# Designing a Minibinder Against a Strand-Rich Outer Membrane Protein

## The target and its site

The target is an outer membrane protein from *Acetobacter*; the sequence shown may be only one domain of it.

Target sequence: MADDVTTVSTNTSWTNYNGGGTQSTDTPPDNATAGLGTGPTLNVTNGALLKIAGYLNLNAATINITDGATVSVVPGFLGAGGDITNAAGGTINIDGGTLTVSNQFNGNQAVYNITNGTLSVGNDFNGNQAVYNIYKGGVLGPVRS

The binder is a 70-residue minibinder. Its first and third strands lie against the target.

Starting design: MSEYDNIINIKVDGFKINLTVGKDNYPYIEVDEDGTLEIYDKDFKLLVKIDPSATEQEVIDKINKLKKLL

Computed backbone of the complex, before any changes:
């Protein structure tokens, strides 16, 4: 299965991101026959703000946040979410961008590469068995007030 | 405390650090543009600063001190 590539280069709001989801209604719809750790690519760039009001389900996806762009994961319907989750097999590359997870960072078994940019977590940090590579200009930590 | 708790692996030119942290008590970690590593507690008090020019022993000493503070 070929990986899908989605590029967000203007301010955009989603309820969820569902990566390479395993459910029949997930976006993008995947044919799982190819996807042992293979998922789509999401590029967020050009200074865009991508607001996800609910869950960022990484589901083996690669997310690239570049060129001053921001991905902001906030609570959605009835205050639920604001979480990253289902991260196993996924990769987040921050290079000149920002990822803010307002509630829970459930980043287990994924890879996070942070250069000249920020990964901020508002509440719980659950990143067991994940790899966090922090390079020049990179920041990882609780939300700075 | 298990080695599988929240473990953050920091890679800076010339060294690698493994930190065990709590889910609601984890540090703020910054590598600046010249490669200087700064680690703050959750209240943003500076715990350690490691310059890229630090010797291997200086890095070891500072990491050992940091682990006592976390």
């Amino acid at each position: 299965m070929a990986d899908d590539v989605t590029t967000v280069s203007t301010n955009t709001s989603w309820t969820n991101y569902n990566g390479g989801g395993t459910q029949s209604t997930d976006t993008p719809p995947d044919n799982a026959t190819a996807g042992l750790g293979t998922g789509p690519t999401l590029n967020v760039t050009n200074g865009a703000l991508l607001k996800i009001a609910g869950y960022l389900n990484l589901n083996a996806a690669t997310i690239n946040i570049t060129d001053g762009a921001t991905v902001s994961v906030v609570p959605g319907f009835l205050g639920a979410g604001g979480d990253i989750t289902n991260a196993a097999g996924g990769t987040i590359n921050i290079d000149g961008g920002t990822l803010t997870v307002s509630n829970q960072f459930n980043g287990n078994q994924a890879v996070y590469n942070i250069t000249n940019g920020t990964l901020s977590v508002g509440n719980d940090f659950n990143g067991n068995q994940a790899v966090y590579n922090i390079y020049k200009g990179g920041v990882l930590g609780p939300v700075r007030s | 405390m298990s080695e599988y708790d929240n473990i953050i692996n920091i890679k800076v030119d010339g060294f690698k650090i493994n930190l065990t942290v709590g889910k609601d008590n984890y540090p703020y970690i910054e590598v600046d543009e010249d490669g200087t590593l700064e680690i703050y507690d959750k209240d943003f008090k500076l715990l350690v600063k490691i310059d890229p020019s630090a010797t291997e022993q200086e890095v070891i000493d500072k990491i050992n001190k940091l682990k006592k503070l976390l």

The site combines target strand residues 130 to 134 and 137 to 142 with nearby loops, including the stretch around F125 to Q129. It offers greasy side chains (F125, I134, L140), exposed backbone, and positive charge at K136 and R144.

In the starting design, binder strand 1 ran beside target residues Y132 and I134, with N6 and I8 touching F125. Binder strand 3 paired through its backbone with G137, G138 and L140. Y26, in a binder loop, reached F125, G141 and P142.

Every structure here is computed, and every verdict on binding rests on a predicted interface score, not an experiment. Each mutant is compared with the current lead, the best design so far.

## Y to H at 26, I to L at 29, E to R at 33

This mutant combined three binder substitutions: Y to H at position 26, I to L at position 29 and E to R at position 33. It was far inferior by the score, and the starting design stayed the current lead. Y26 had packed on target F125, G141 and P142, and its side chain had hydrogen-bonded to the backbone of V121. I29 had packed on I134, while E33 made only slight contact near K136. The mutant had no reliable predicted placement, so its new contacts cannot be read. One possible factor is charge, since R33 would sit near the target's K136, but the three substitutions cannot be separated.

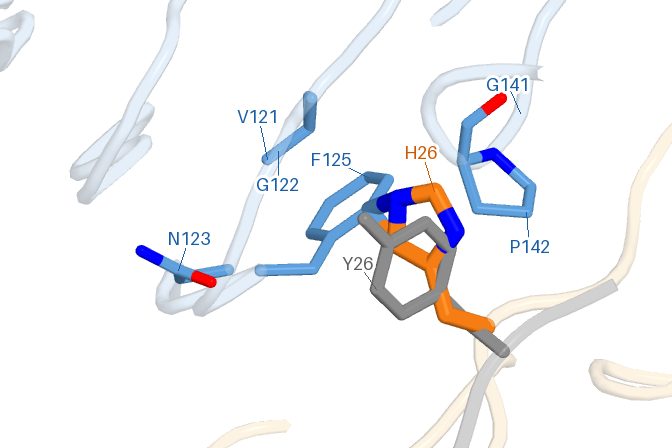
Binder substitution Y to H at position 26, with target residues V121, G122, N123, F125, G141 and P142; the old side chain is gray, the new one orange and the target blue. The close-ups each come from a single predicted structure, whose polar contacts are dashed; only those that persist from model to model count as bonds in the text.

## D to N at 5, V to E at 31

Here D became N at position 5, in a loop, and V became E at position 31, on strand 3. By the score, the pair was far inferior to the current lead, which was retained. V31 had packed on target I134, Y135 and K136, and its backbone had paired with G137 and G138. D5 had only grazed N128. The model again gave no dependable placement. Charged glutamate probably suits V31's partly greasy surroundings poorly, though D5N may have contributed.

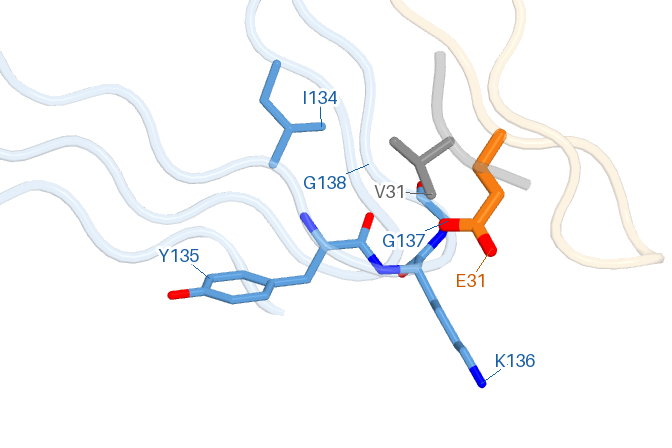
Binder substitution V to E at position 31, laid onto the earlier design's pose, with target residues I134, Y135, K136, G137 and G138.

## E to D at 33

A single substitution, E to D at position 33, shortened an acidic side chain in a binder loop. The mutant was inferior by the score, so E33 remained. Contact with target K136 and G137 stayed slight, and the light touch on N116 disappeared. Aspartate keeps the negative charge but is shorter, which may explain the lost reach.

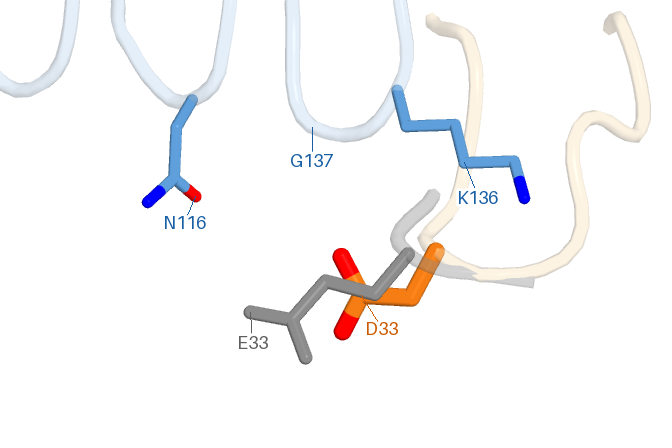
Binder substitution E to D at position 33, with target residues N116, K136 and G137.

## N to I at 6, K to Y at 11, E to D at 33

This mutant joined N to I at position 6 and K to Y at position 11, both on strand 1, with E to D at position 33. It was superior by the score and became the current lead, carrying all three substitutions forward. N6 had hydrogen-bonded through its side chain to the backbone of F125 and G127; I6 gave that up and packed on F125, G127 and Y132. K11 had made only light contacts, whereas Y11 packed on N133 and Y135 and paired through its backbone with I134. D33 now formed a backbone hydrogen bond to K136. Larger nonpolar and aromatic surfaces on strand 1 are a plausible source of the gain, but the credit is shared. D33 had been unfavorable alone.

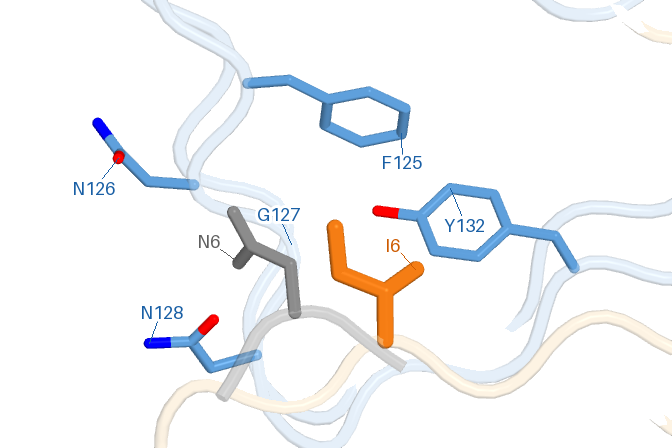
Binder substitution N to I at position 6, with target residues F125, N126, G127, N128 and Y132.

## I to T at 6

Only position 6 changed, from I to T. The result was inferior by the score, and I6 stayed in the current lead. T6 gained a side-chain hydrogen bond to the backbone of G127 and still packed on G127 and Y132, but lost its packing on F125. The smaller, more polar threonine probably covers this greasy patch less well, and one hydrogen bond did not make up for it.

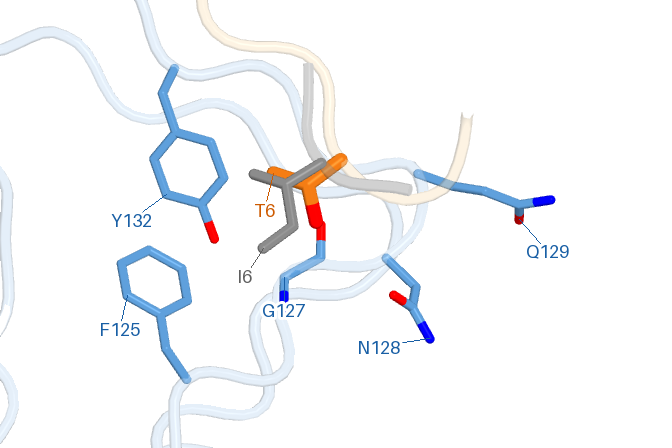
Binder substitution I to T at position 6, with target residues F125, G127, N128, Q129 and Y132.

## N to K at 9, I to Q at 29, E to R at 30

Three substitutions came together: N to K at position 9 on strand 1, and I to Q at position 29 and E to R at position 30 on strand 3. The score placed this mutant far below the current lead, which was unchanged. N9 had bonded to target N133 through its side chain and paired with Y132 and I134 through its backbone. I29 had packed on I134, and E30 on V139. No trustworthy placement emerged for the mutant. Replacing greasy isoleucine with polar glutamine is one likely cost, but the effects cannot be divided.

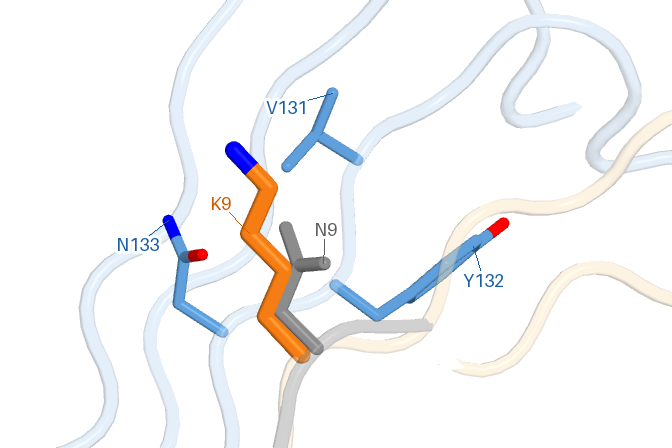
Binder substitution N to K at position 9, with target residues V131, Y132 and N133.

## Y to F at 11

Y to F at position 11 removed one hydroxyl group. By the score it was level with the current lead, and Y11 was kept. F11 preserved the packing on N133 and Y135 and the backbone pairing with I134. The aromatic ring, common to both residues, seems to matter more than the hydroxyl.

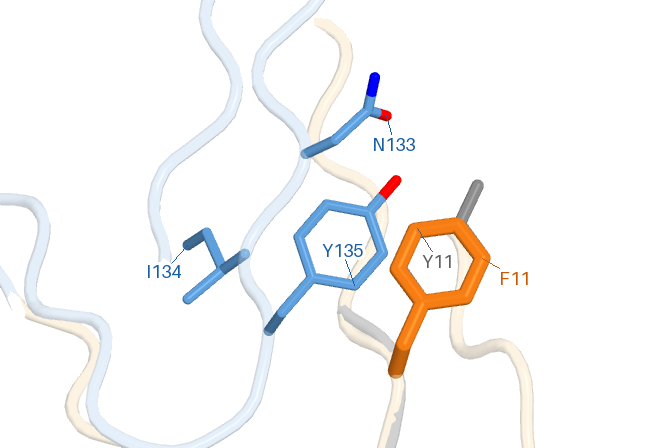
Binder substitution Y to F at position 11, with target residues N133, I134 and Y135.

## I to M at 10

On strand 1, I became M at position 10. This lone substitution was far inferior by the score, so I10 remained. Both side chains packed on target I134, so the contacts do not explain the large drop.

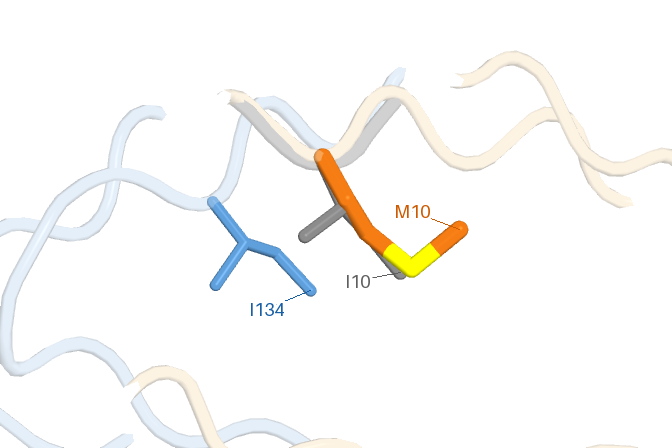
Binder substitution I to M at position 10, with target residue I134.

## I to F at 7, D to K at 32

This mutant paired I to F at position 7, on strand 1, with D to K at position 32, on strand 3. It was superior by the score and became the current lead with both substitutions. I7 had paired with Y132 through its backbone. F7 kept that, added backbone pairing with A130, and packed on Q129 and V131. K32, like D32, only skimmed K136 and G137. Phenylalanine's larger surface may have helped, but K32 was never tested separately.

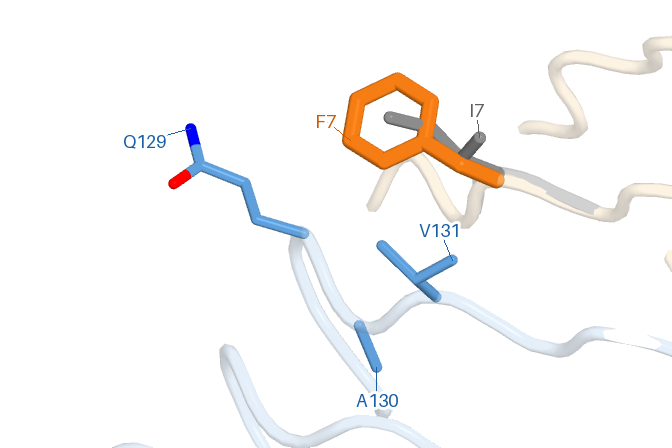
Binder substitution I to F at position 7, with target residues Q129, A130 and V131.

## Y to R at 4, I to T at 10, K to V at 42

The substitutions were Y to R at position 4, I to T at position 10 and K to V at position 42. Together they were far inferior by the score, and the current lead stood. Y4 had packed on target N128, and R4 held no steady contact. I10's slight touch on I134 vanished, and position 42 contacted nothing steadily in either design. Elsewhere, F7 lost its packing on V131 and its backbone pairing with A130. Losing the aromatic ring at position 4 may have hurt, but no single change can be blamed.

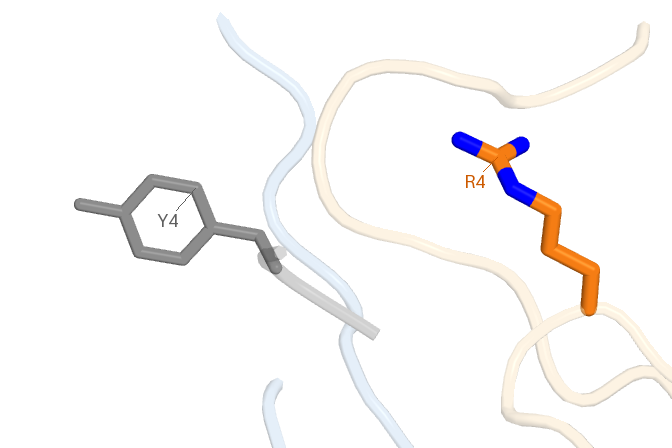
Binder substitution Y to R at position 4, with the old binder laid onto the new pose and no target residue close enough to be drawn.

## I to V at 8, F to M at 44

I became V at position 8, on strand 1, and F became M at position 44, in a loop. The mutant matched the current lead by the score, and neither substitution was adopted. V8 kept I134 but lost L140; M44 kept R144 but lost P142. All four side chains are nonpolar, which may be why these small losses were tolerated.

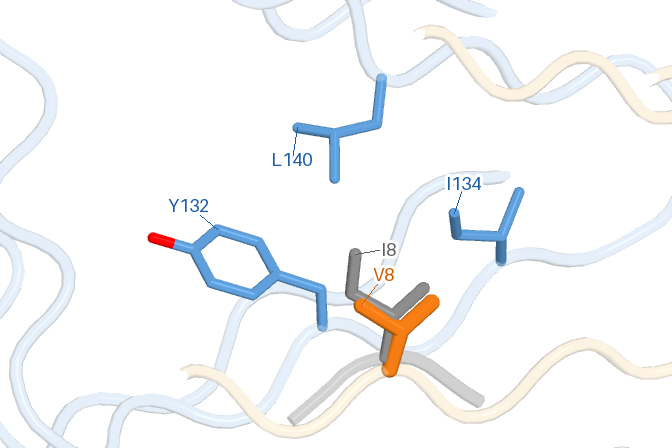
Binder substitution I to V at position 8, with target residues Y132, I134 and L140.

## Y to R at 26

Position 26 changed alone, from Y to R. The mutant was superior by the score, and R26 entered the current lead. Y26 had packed on F125 and P142. R26 kept F125, gave up P142, and hydrogen-bonded through its side chain to the backbone of F125 and N126 and to N128. Arginine is long and polar, so it probably suits a loop rich in hydrogen-bonding groups.

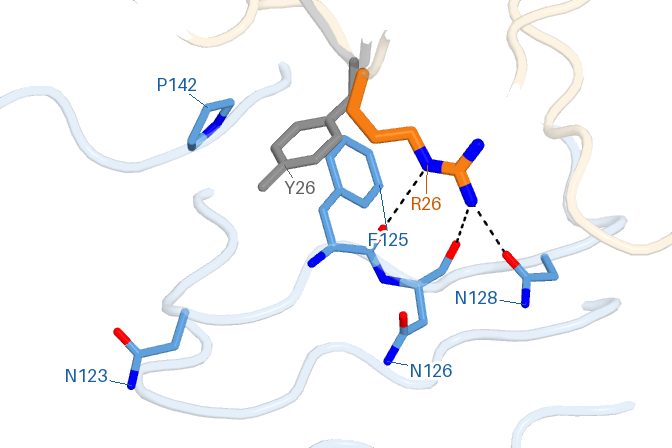
Binder substitution Y to R at position 26, with target residues N123, F125, N126, N128 and P142.

## F to L at 7, Y to N at 28, I to L at 29

This combination made F to L at position 7, Y to N at position 28 and I to L at position 29. It was far inferior by the score, leaving the current lead in place. L7 lost Q129 but kept V131 and its backbone pairing. N28 retained only G141, where Y28 had also packed on V139, P142 and R144. L29 kept I134 and added L140. Small, polar asparagine probably fills the space at position 28 poorly, though the drop belongs to all three together.

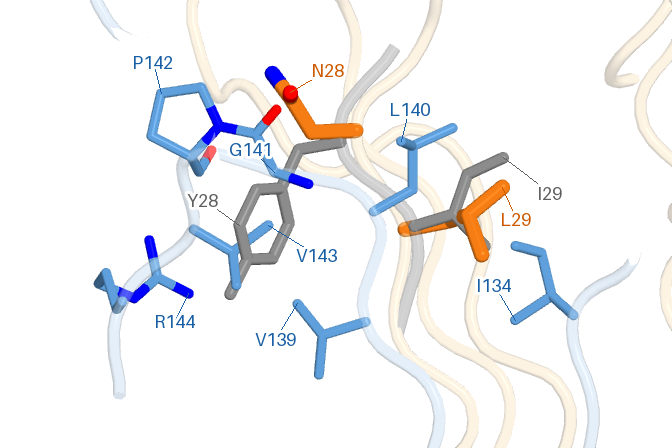
Binder substitutions Y to N at position 28 and I to L at position 29, with target residues I134, V139, L140, G141, P142, V143 and R144.

## Y to R at 28

Y to R at position 28 was tried alone. It came out even with the current lead by the score, and Y28 was retained. R28 lost packing on V139, P142 and R144 but kept G141 and gained a side-chain hydrogen bond to the backbone of P142. That new bond may have offset the lost aromatic packing.

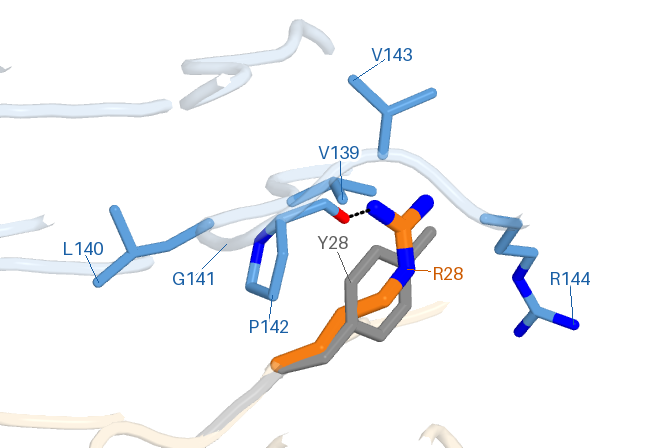
Binder substitution Y to R at position 28, with target residues V139, L140, G141, P142, V143 and R144.

## D to Q at 13

In a binder loop, D became Q at position 13. The score barely distinguished the mutant from the current lead, and D13 stayed. D13 had formed a salt bridge with K136 in the starting design, but in the current lead it had no steady target contact, and neither did Q13. With no contact to lose, little change is unsurprising.

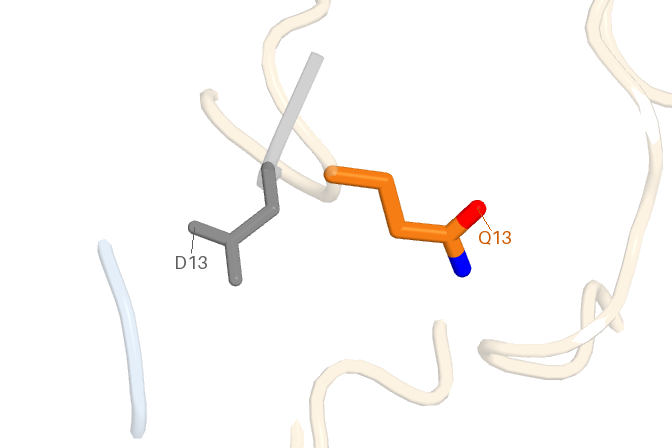
Binder substitution D to Q at position 13, with no target residue close enough to be drawn.

## K to E at 65

K to E at position 65 reversed a charge on the binder's helix. By the score the mutant was equivalent to the current lead, which kept K65. Neither side chain steadily touched the target, so the charge probably sits too far away to matter much.

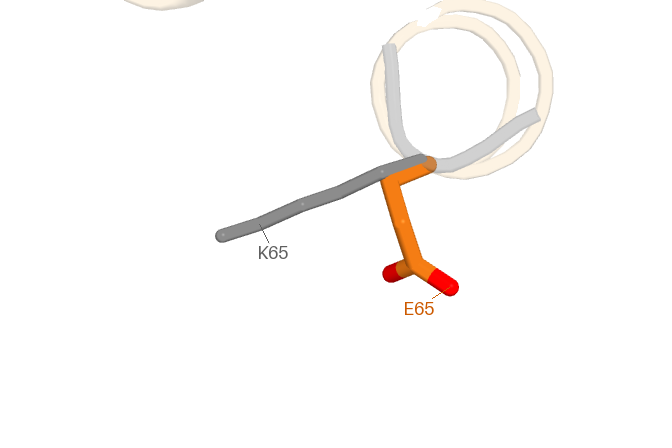
Binder substitution K to E at position 65, with no target residue close enough to be drawn.

## The final design

The overall best was the design that took up R26. It also carries I6, F7, Y11, K32 and D33, and it was far superior to the starting design by the score, with a confident predicted interface.

Final design: MSEYDIFINIYVDGFKINLTVGKDNRPYIEVKDDGTLEIYDKDFKLLVKIDPSATEQEVIDKINKLKKLL

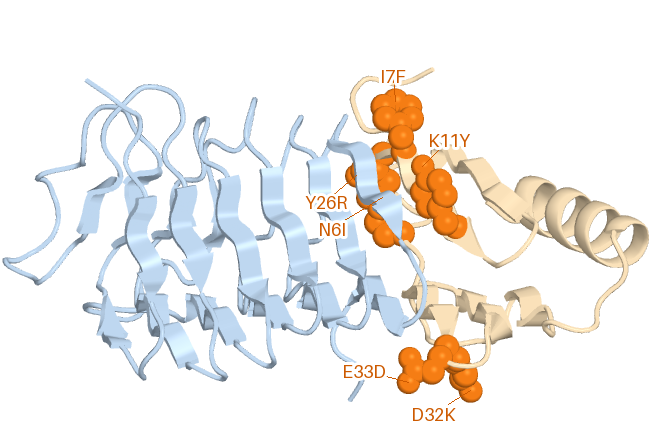
The whole final complex, with the target pale blue, the binder pale orange and the side chains that differ from the start shown as orange spheres.

## What this target wants from a binder

The predictions favor two binder strands that pair with the target through their backbones: strand 1 along A130, Y132 and I134, and strand 3 along G137, G138 and L140.

On strand 1, position 6 favors a greasy side chain over F125 and Y132; isoleucine beat threonine directly. Position 11 favors an aromatic ring, with or without the hydroxyl. Phenylalanine at position 7 looks useful, but it arrived with K32. Position 8 seems to accept isoleucine or valine. Isoleucine is strongly preferred to methionine at position 10, for reasons the contacts do not show.

At position 26, a long side chain that can hydrogen-bond to the F125 to N128 loop is favored: arginine outscored tyrosine. Position 28 accepts tyrosine or arginine. Keeping I29 and V31 on strand 3 is the cautious choice, because every mutant that changed either scored far worse, though always alongside other substitutions.

What to avoid, then, is shrinking the greasy contact at position 6 and, more tentatively, placing polar or charged side chains at positions 29 and 31. Position 33 remains unsettled: aspartate was unfavorable alone, yet it belongs to the final design. Positions 13 and 65, which lack steady contact, appear free to vary.